User: The target is the Ribonuclease P protein component from Thermacetogenium phaeum, and the binder is a 74-residue minibinder made of three helices.
Target sequence: MLRKELRLRKNADFKNVYENGRSVAGRYVSIYYIKRGDQKGTRIGIVAGKKVGGAVTRNRVKRVLREILSHYQDLLCEEHDIVVVARKRLLTAEFHKISADVGNILKGCGLLKGM
Starting binder: MSRQAKRLLKQTARRLMREVRRSGAFSDEIQDEMNAAFQEAGAYSGDDDGFFEFFADEMNEVYDEWFDRQEKQQ

Predicted structure:
């Protein structure tokens, strides 16, 4: 599980990632990221908007993404803020396909340590 | 969240979706226009109350338009 100390907490931090960082769209998620350059650990935000579904559905989607991201958190390059946004296509996807989508984006963006 | 910010983001998303349909591409210009709309809408709404979630939903519609077109190639 992704721990609270690794989470983005404020809209200002989310805003900074989008305004000043980069974005990549995958099949099931979009990932926004920025390198902070502050020699501190990477933080991760998860977003599921109202178009994904009701509150129960959005919470389930966030839980799935937290599980996937917990498997990558030790592999992530440091000094980044990363925001993972669920797309509604995620609702009908198998877990391993969502996980592969996330991993492929992270690798393609150079966000994984030597992997 | 401000009504003006919502209107701006929805209008931008609709326009960019039409541009993706017409061109078949998700260009750097489209990305730049998404970023500009985010900055302008943020000026109306400030830093909280679900602004990023709303923005992400609207901009994901533009991404969905692009992906739907890629899938239709085959």
């Amino acid at each position: 599980m992704l721990r609270k100390e690794l989470r983005l907490r404020k809209n200002a931090d989310f805003k900074n990632v989008y305004e000043n960082g980069r974005s990549v769209a995958g099949r099931y998620v979009s990932i926004y990221y920025i390198k902070r350059g502050d020699q501190k650990g990477t933080r991760i935000g998860i977003v599921a908007g109202k178009k994904v579904g009701g509150a129960v559905t959005r919470n389930r989607v966030k839980r799935v993404l937290r599980e996937i991201l917990s498997h990558y958190q030790d592999l992530l390059c440091e000094e980044h803020d990363i925001v993972v946004v669920a797309r509604k296509r995620l609702l009908t996807a198998e877990f391993h396909k969502i996980s592969a989508d996330v991993g492929n984006i992270l690798k393609g963006c150079g966000l994984l340590k030597g992997m | 969240m401000s009504r003006q910010a919502k209107r701006l983001l929805k209008q931008t998303a609709r326009r960019l979706m039409r541009e993706v349909r017409r061109s078949g591409a998700f260009s750097d210009e489209i990305q730049d226009e998404m970023n500009a709309a985010f900055q302008e809408a943020g000026a109306y709404s400030g830093d909280d109350d679900g602004f990023f979630e709303f923005f992400a939903d609207e901009m994901n519609e533009v991404y969905d338009e692009w992906f739907d077109r890629q899938e239709k190639q085959q």
What is this protein, and what does the site look like?

Reply: It is the protein partner of the RNA in ribonuclease P, the enzyme that trims precursor tRNAs; the sequence shown may be only one domain. The site is mostly basic: Lys15, Arg22, Arg27, Lys50, Lys51, Arg87 and Arg89, with Glu19 the only acid. Among them lie the aromatic residues Phe14, Tyr18 and Tyr32, and a small-residue patch including Ser23, Ala25, Gly26 and Ser30. All the structures here are computed, and each mutation's effect is inferred from how a structure prediction model scores the interface, not measured. Whether any design really binds is unknown.

User: Take Asn35Tyr first, in the binder's helix 2. What does Asn35 touch?

Reply: That can't be said, because the starting design has no trustworthy predicted placement on the target. The mutation adds a large aromatic ring and is predicted to be tolerated, with neither gain nor loss, so the starting design remains the incumbent. The mutant isn't placed reliably either, so the contacts offer no explanation.

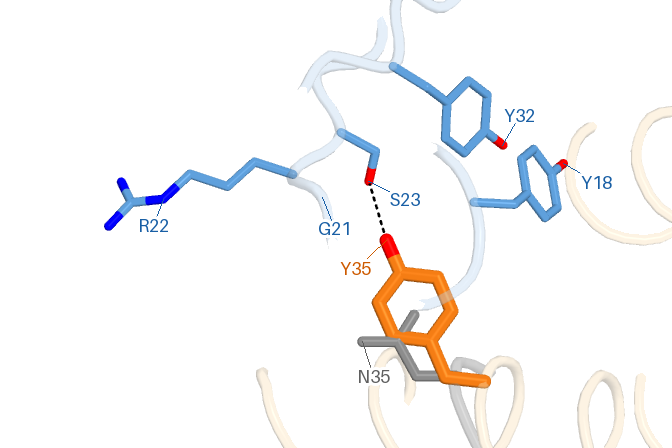
Close-up of Asn35Tyr, with the old side chain gray, the new one orange, and target residues Tyr18, Gly21, Arg22, Ser23 and Tyr32 blue. Here and below, any dashes link polar atoms that lie close in one sampled model; the text goes by what most predictions agree on, which may be fewer bonds.

User: And Asp57Gln, in helix 3?

Reply: Asp57's partners are equally uncertain. Glutamine removes a negative charge while staying polar. The prediction is neutral, and the incumbent stays. With the mutant's placement still unclear, this is no real test of whether the charge matters.

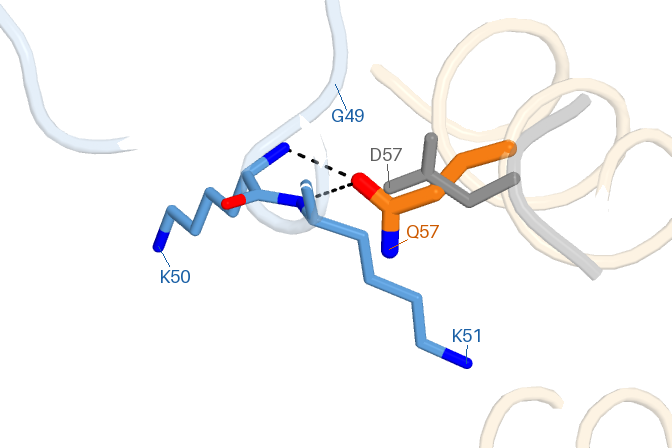
Close-up of Asp57Gln, with target residues Gly49, Lys50 and Lys51.

User: What about Phe38Ile, back in helix 2?

Reply: Here a flat aromatic ring gives way to a smaller, branched aliphatic chain, again from an unknown set of contacts. No meaningful change is predicted, and Phe38 is kept. Without a dependable pose, the reason stays open.

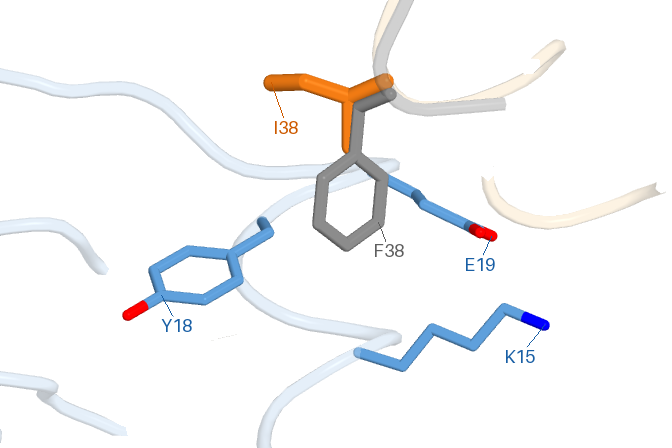
Close-up of Phe38Ile, with target residues Lys15, Tyr18 and Glu19.

User: Next is Phe67Leu, towards the end of helix 3.

Reply: Phe67 has no reliable contacts to report. Leucine keeps the position hydrophobic but drops the ring. The mutation is predicted to be tolerated without improving anything, so it isn't carried forward. The mutant also lacks a settled placement, which leaves the result unexplained.

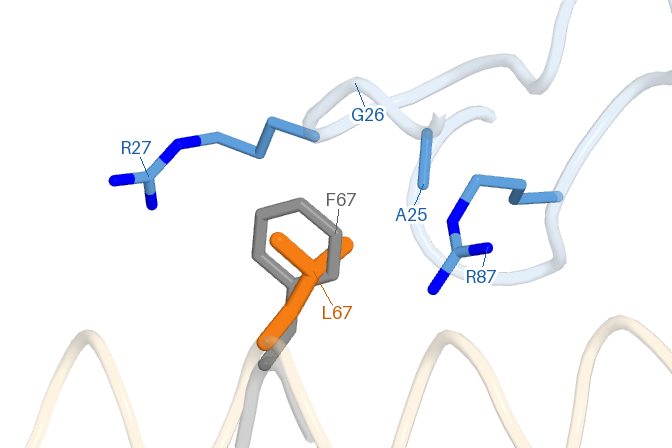
Close-up of Phe67Leu, with target residues Ala25, Gly26, Arg27 and Arg87.

User: Then Tyr63Phe, also in helix 3. It only removes a hydroxyl.

Reply: Tyr63's contacts are unknown too, since the incumbent is still the starting design. This mutation is predicted to be strongly advantageous, and the mutant becomes the incumbent. The model now places the binder with confidence: Phe63 packs against the target's Ser23, Ala25, Ser30 and Tyr32. A likely reason is that a purely hydrophobic ring is easier to bury there than one carrying a hydroxyl.

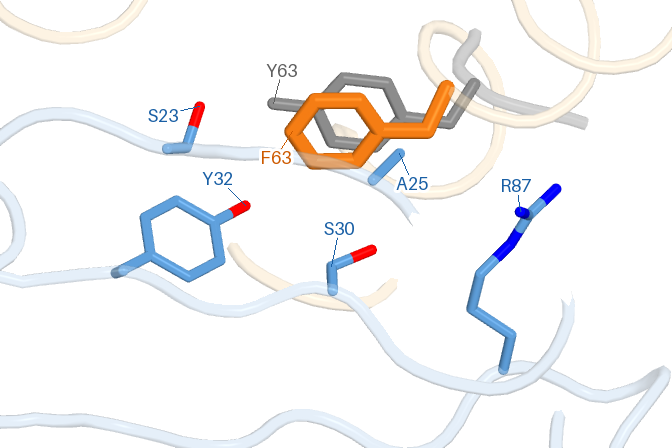
Close-up of Tyr63Phe, with target residues Ser23, Ala25, Ser30, Tyr32 and Arg87.

User: With that pose in hand, what does Phe67 touch, and what of Phe67Ile?

Reply: Phe67 packs on the target's Gly26, Arg27 and Arg89. Replacing it brings another large predicted gain, and Ile67 is carried forward. It rests on Ala25 and Gly26, while binder residues Asn60 and Phe63 now pack on Arg87. Some hydrogen bonds disappear, including Gln31 to Ser23. Perhaps the smaller side chain suits the small target residues better. The earlier leucine result doesn't contradict this, as it had no reliable pose.

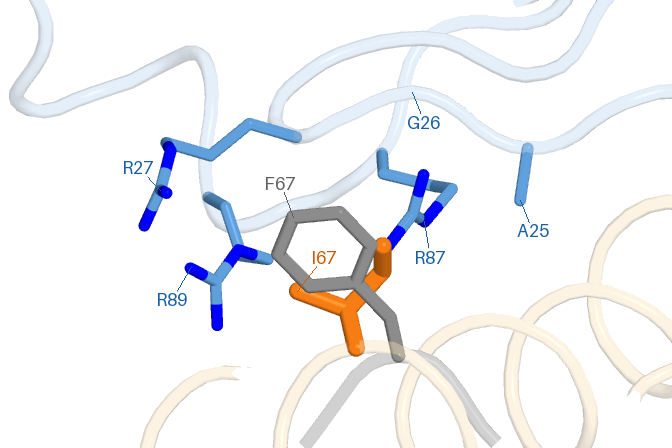
Close-up of Phe67Ile, with target residues Ala25, Gly26, Arg27, Arg87 and Arg89.

User: The next mutant combines Asp47Asn, Met59Tyr, Glu61Tyr and Asp68Thr.

Reply: Three of the old residues are acids with basic partners: Asp47, in the loop before helix 3, forms a salt bridge with Lys15, Glu61 with Lys51, and Asp68 with Arg89. Asp47's backbone also hydrogen-bonds to Asn11, while Met59 only grazes Tyr32. Together the mutations are predicted to be severely damaging, and the incumbent stays. The confident placement is gone. Losing three negative charges opposite a basic surface probably contributes, though the set can't show which mutation matters most.

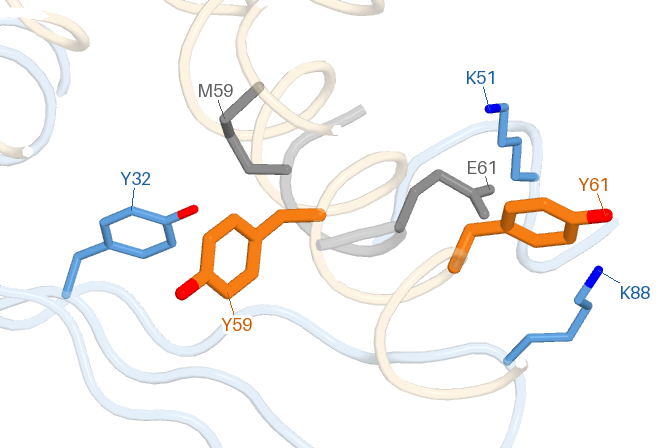
Close-up of Met59Tyr and Glu61Tyr, the mutant laid onto the earlier design's pose, with target residues Tyr32, Lys51 and Lys88.

User: Now Lys10Arg, Ser27Thr, Phe52Leu and Glu58Ala together.

Reply: Lys10, in helix 1, sits near Lys51, a like charge. Ser27 has no lasting contact. Phe52, in helix 3, packs on Asn11, Phe14, Lys15 and Tyr18, and Glu58 forms a salt bridge with Lys51. Overall the set is predicted to be neutral, so none of it is kept. Leu52 covers the same four residues as Phe52, and Ala58 loses the salt bridge. Gln31 and Asn35 regain hydrogen bonds to the target, which may offset that loss.

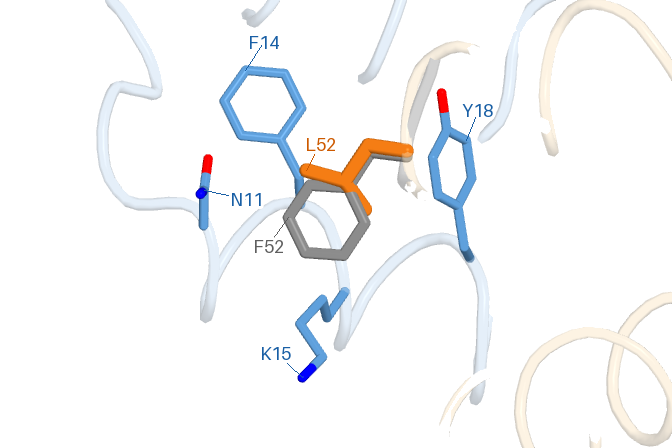
Close-up of Phe52Leu, with target residues Asn11, Phe14, Lys15 and Tyr18.

User: Phe52Leu comes up again, this time with Ser2Ala, Lys6Arg and Asp49Pro.

Reply: Ser2 and Lys6 have no steady contact, Asp49 just brushes Asn11 from its loop, and Phe52 packs as before. A large loss is predicted, and the incumbent holds. Leu52 still packs on Asn11, Phe14 and Tyr18, but Ile67 no longer rests on Gly26, nor Phe63 on Arg87. Proline's rigidity in the loop is a possible cause, but the combination doesn't prove it.

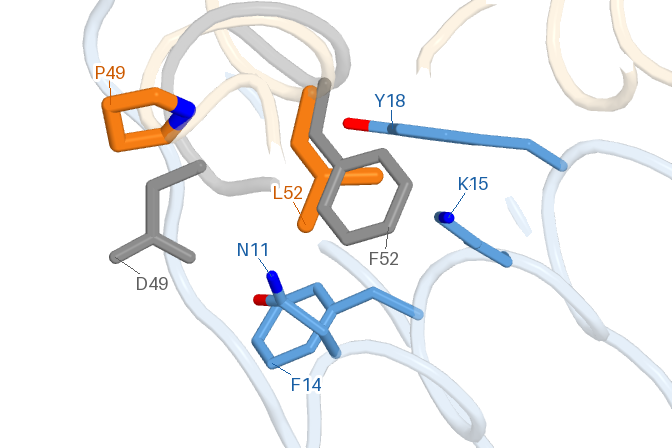
Close-up of Phe52Leu and Asp49Pro, with target residues Asn11, Phe14, Lys15 and Tyr18.

User: How about Phe63His, on its own?

Reply: Phe63 packs on Ser23, Ala25, Ser30, Tyr32 and Arg87. Histidine is predicted to be severely damaging here, and the mutant is rejected. The reliable pose vanishes with it. Histidine is also a ring, but a more polar one, so it probably pays more to be buried; that fits the earlier preference for phenylalanine over tyrosine.

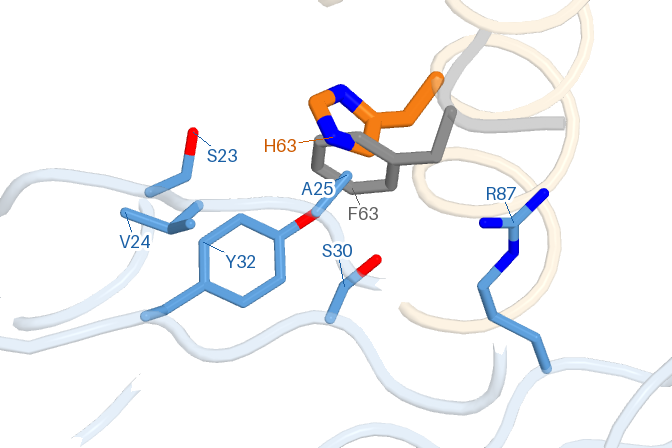
Close-up of Phe63His, with target residues Ser23, Val24, Ala25, Ser30, Tyr32 and Arg87.

User: Next come Ser23Ala, Asp28Glu, Gln39Arg and Phe52Leu.

Reply: The binder's Ser23 touches nothing steadily. In helix 2, Asp28 forms a salt bridge with Arg22 and Gln39 packs on Glu19. Phe52 has its usual four neighbours. The set is predicted to be advantageous, and all four mutations are carried forward. Arg39 still packs on Glu19 and its side chain hydrogen-bonds to that residue's backbone; Leu52 keeps Phe52's contacts, and Glu28 makes only light contact with Arg22. Arginine's positive charge near the site's one acid may help, but no single mutation can be credited.

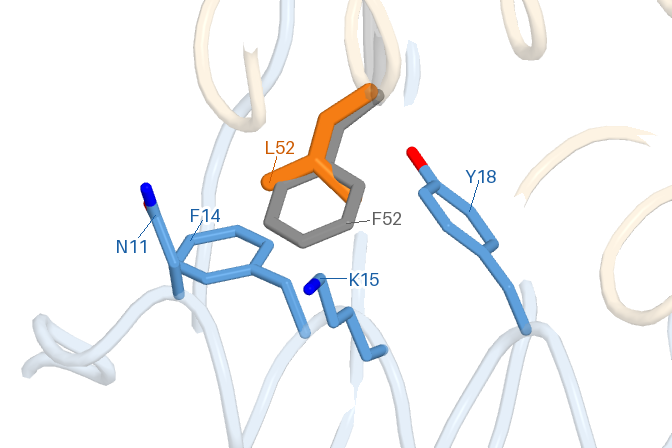
Close-up of Phe52Leu, with target residues Asn11, Phe14, Lys15 and Tyr18.

User: On that new incumbent, try Asp32Arg, Glu33Ala, Gly42Asn and Arg69Ile.

Reply: Asp32 forms a salt bridge with Arg22; the other three have no steady target contact. The combination gives a further predicted gain, and it becomes the incumbent. Asn42 now packs on and hydrogen-bonds to Lys15, and Arg39 forms a salt bridge with Glu19. Arg32 loses Asp32's salt bridge. The new polar side chain at 42 plausibly helps, though the gain belongs to the set.

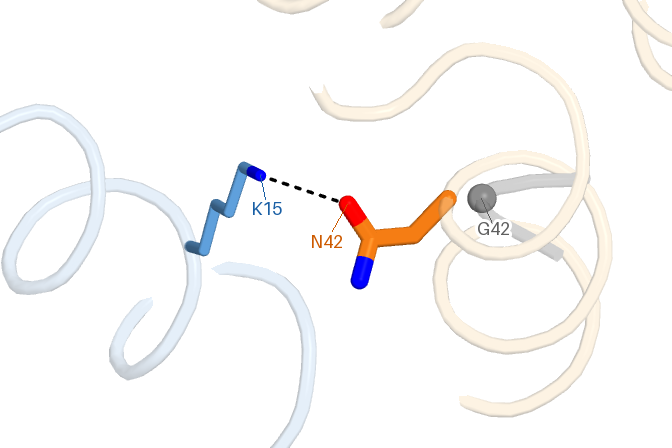
Close-up of Gly42Asn, with target residue Lys15.

User: What about Gln31Asn, Asn42Ala, Leu52Arg and Asp57Glu?

Reply: Gln31 packs on Arg22 and hydrogen-bonds to Ser23, side chain and backbone alike. Asn42 holds Lys15, and Leu52 packs on Asn11, Phe14 and Tyr18. Asp57 packs on Gly49 and Lys51, and its side chain hydrogen-bonds to the backbone of Lys50 and Lys51. The set is predicted to be damaging, so the incumbent stands. Asn31 and Arg52 keep much of the old contact, Glu57 loses the bond to Lys50, and Ala42 touches nothing steadily. Alanine can't replace asparagine's hydrogen bond, which is one likely cost among several possible ones.

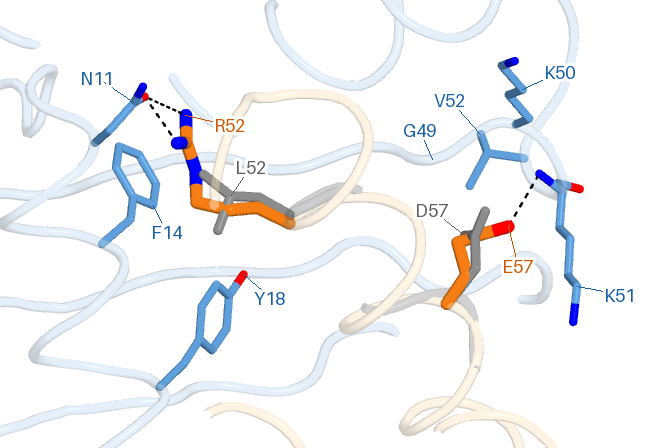
Close-up of Asp57Glu and Leu52Arg, with target residues Asn11, Phe14, Tyr18, Gly49, Lys50, Lys51 and Val52.

User: And Phe55His, Asp57Lys, Glu58Arg and Ile67Leu, all in helix 3?

Reply: Phe55 packs on Tyr18 and Tyr32, Asp57 holds the Gly49 to Lys51 stretch, Glu58 forms a salt bridge with Lys51, and Ile67 rests on Ala25 and Gly26. The predicted loss is large, and nothing is kept. No reliable placement survives. Turning two acids into bases beside Lys50 and Lys51 should replace attraction with repulsion, although the other two mutations may also contribute.

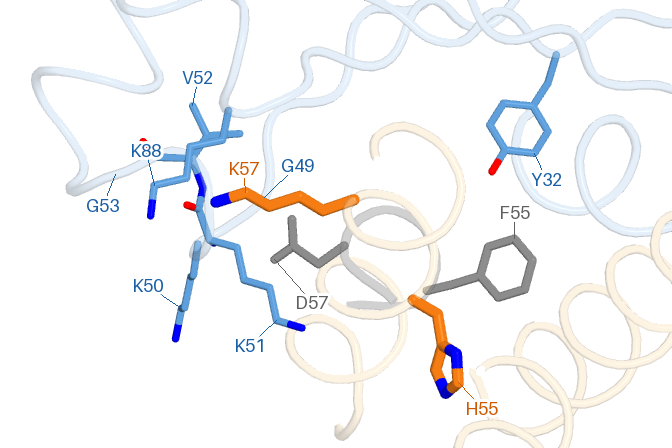
Close-up of Asp57Lys and Phe55His, the mutant laid onto the earlier design's pose, with target residues Tyr32, Gly49, Lys50, Lys51, Val52, Gly53 and Lys88.

User: Now a single mutation, Asp64Pro.

Reply: Asp64, in the middle of helix 3, forms salt bridges with Arg87 and Arg89. Proline is predicted to be damaging, and Asp64 stays. Pro64 only skims Arg87, and Phe55 loses its packing on Tyr32. The simplest inference is that uncharged proline can't replace the salt bridges.

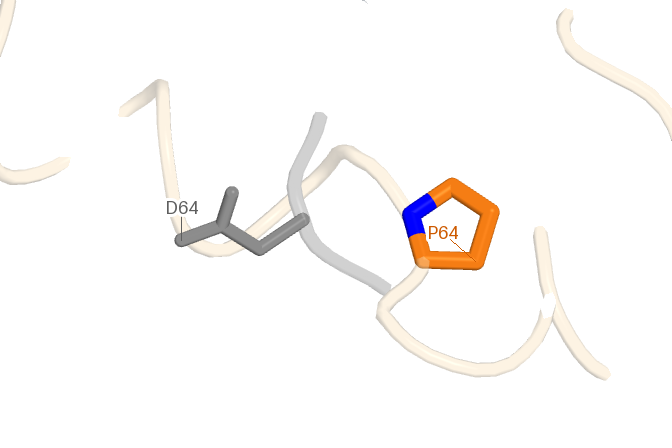
Close-up of Asp64Pro, the old binder laid onto the new pose, with no target residue close enough to be drawn.

User: And Arg3Pro, Glu19Met, Asp49Pro and Gln73Arg?

Reply: None of these four binder residues has a steady contact with the target. Even so, the set is predicted to be damaging and is dropped. The new side chains touch nothing either, but contacts elsewhere are lost: Gly46's backbone hydrogen bond to Lys15, Phe55's packing on Tyr32 and Glu71's salt bridge with Arg89. Direct contacts don't explain why.

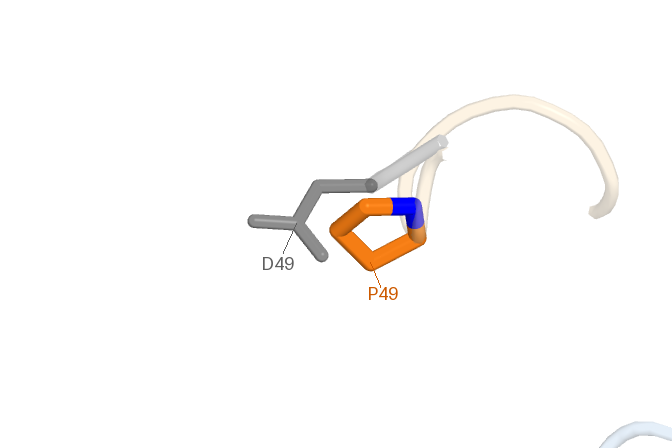
Close-up of Asp49Pro, with no target residue close enough to be drawn.

User: Which design stands as the overall best?

Reply: It is the mutant that brought in Asp32Arg, Glu33Ala, Gly42Asn and Arg69Ile, on top of Tyr63Phe, Phe67Ile, Ser23Ala, Asp28Glu, Gln39Arg and Phe52Leu. It is predicted to be far better than the starting design, with a confident interface.
Final binder: MSRQAKRLLKQTARRLMREVRRAGAFSEEIQRAMNAAFREANAYSGDDDGFLEFFADEMNEVFDEWIDIQEKQQ

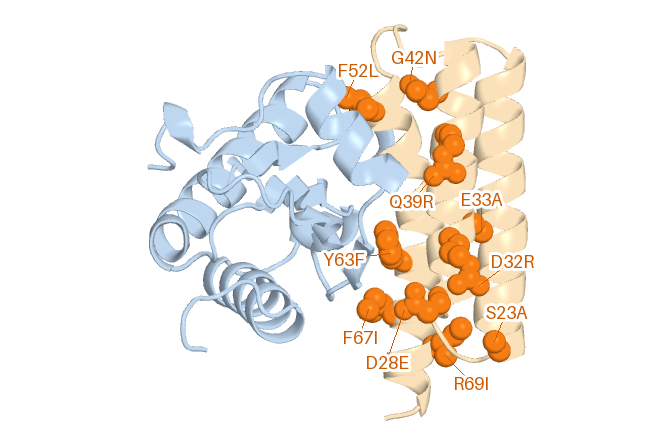
The whole final complex, target pale blue and binder pale orange, with side chains that differ from the start shown as orange spheres.

User: So what does this target want from a binder?

Reply: The predictions favor a helix 3 that is hydrophobic where it meets small and aromatic residues, and acidic where it meets bases. Position 63 is the clearest case: phenylalanine is preferred over both tyrosine and histidine. Isoleucine at 67 beats phenylalanine against Ala25 and Gly26, while leucine there has had no clean test. Position 52 accepts phenylalanine or leucine; arginine appears only in a losing set. Phe55 adds aromatic packing on Tyr18 and Tyr32.

Acids at 57, 58, 61, 64, 68 and 71 face Lys51, Arg27, Arg87 and Arg89. Asp64 has the most direct support, from a single mutation. Not every acid need be essential, since Glu58Ala sits in a neutral set. In helix 2, polar side chains suit the site: Gln31 for Ser23, Asn35 and Arg39 around Glu19, and Asn42, which joins the loop's Asp47 at Lys15.

What to avoid is a polar ring at 63, proline at 64 and, more tentatively, basic side chains at 57 and 58 and proline at 49, which appears in two losing sets but never alone.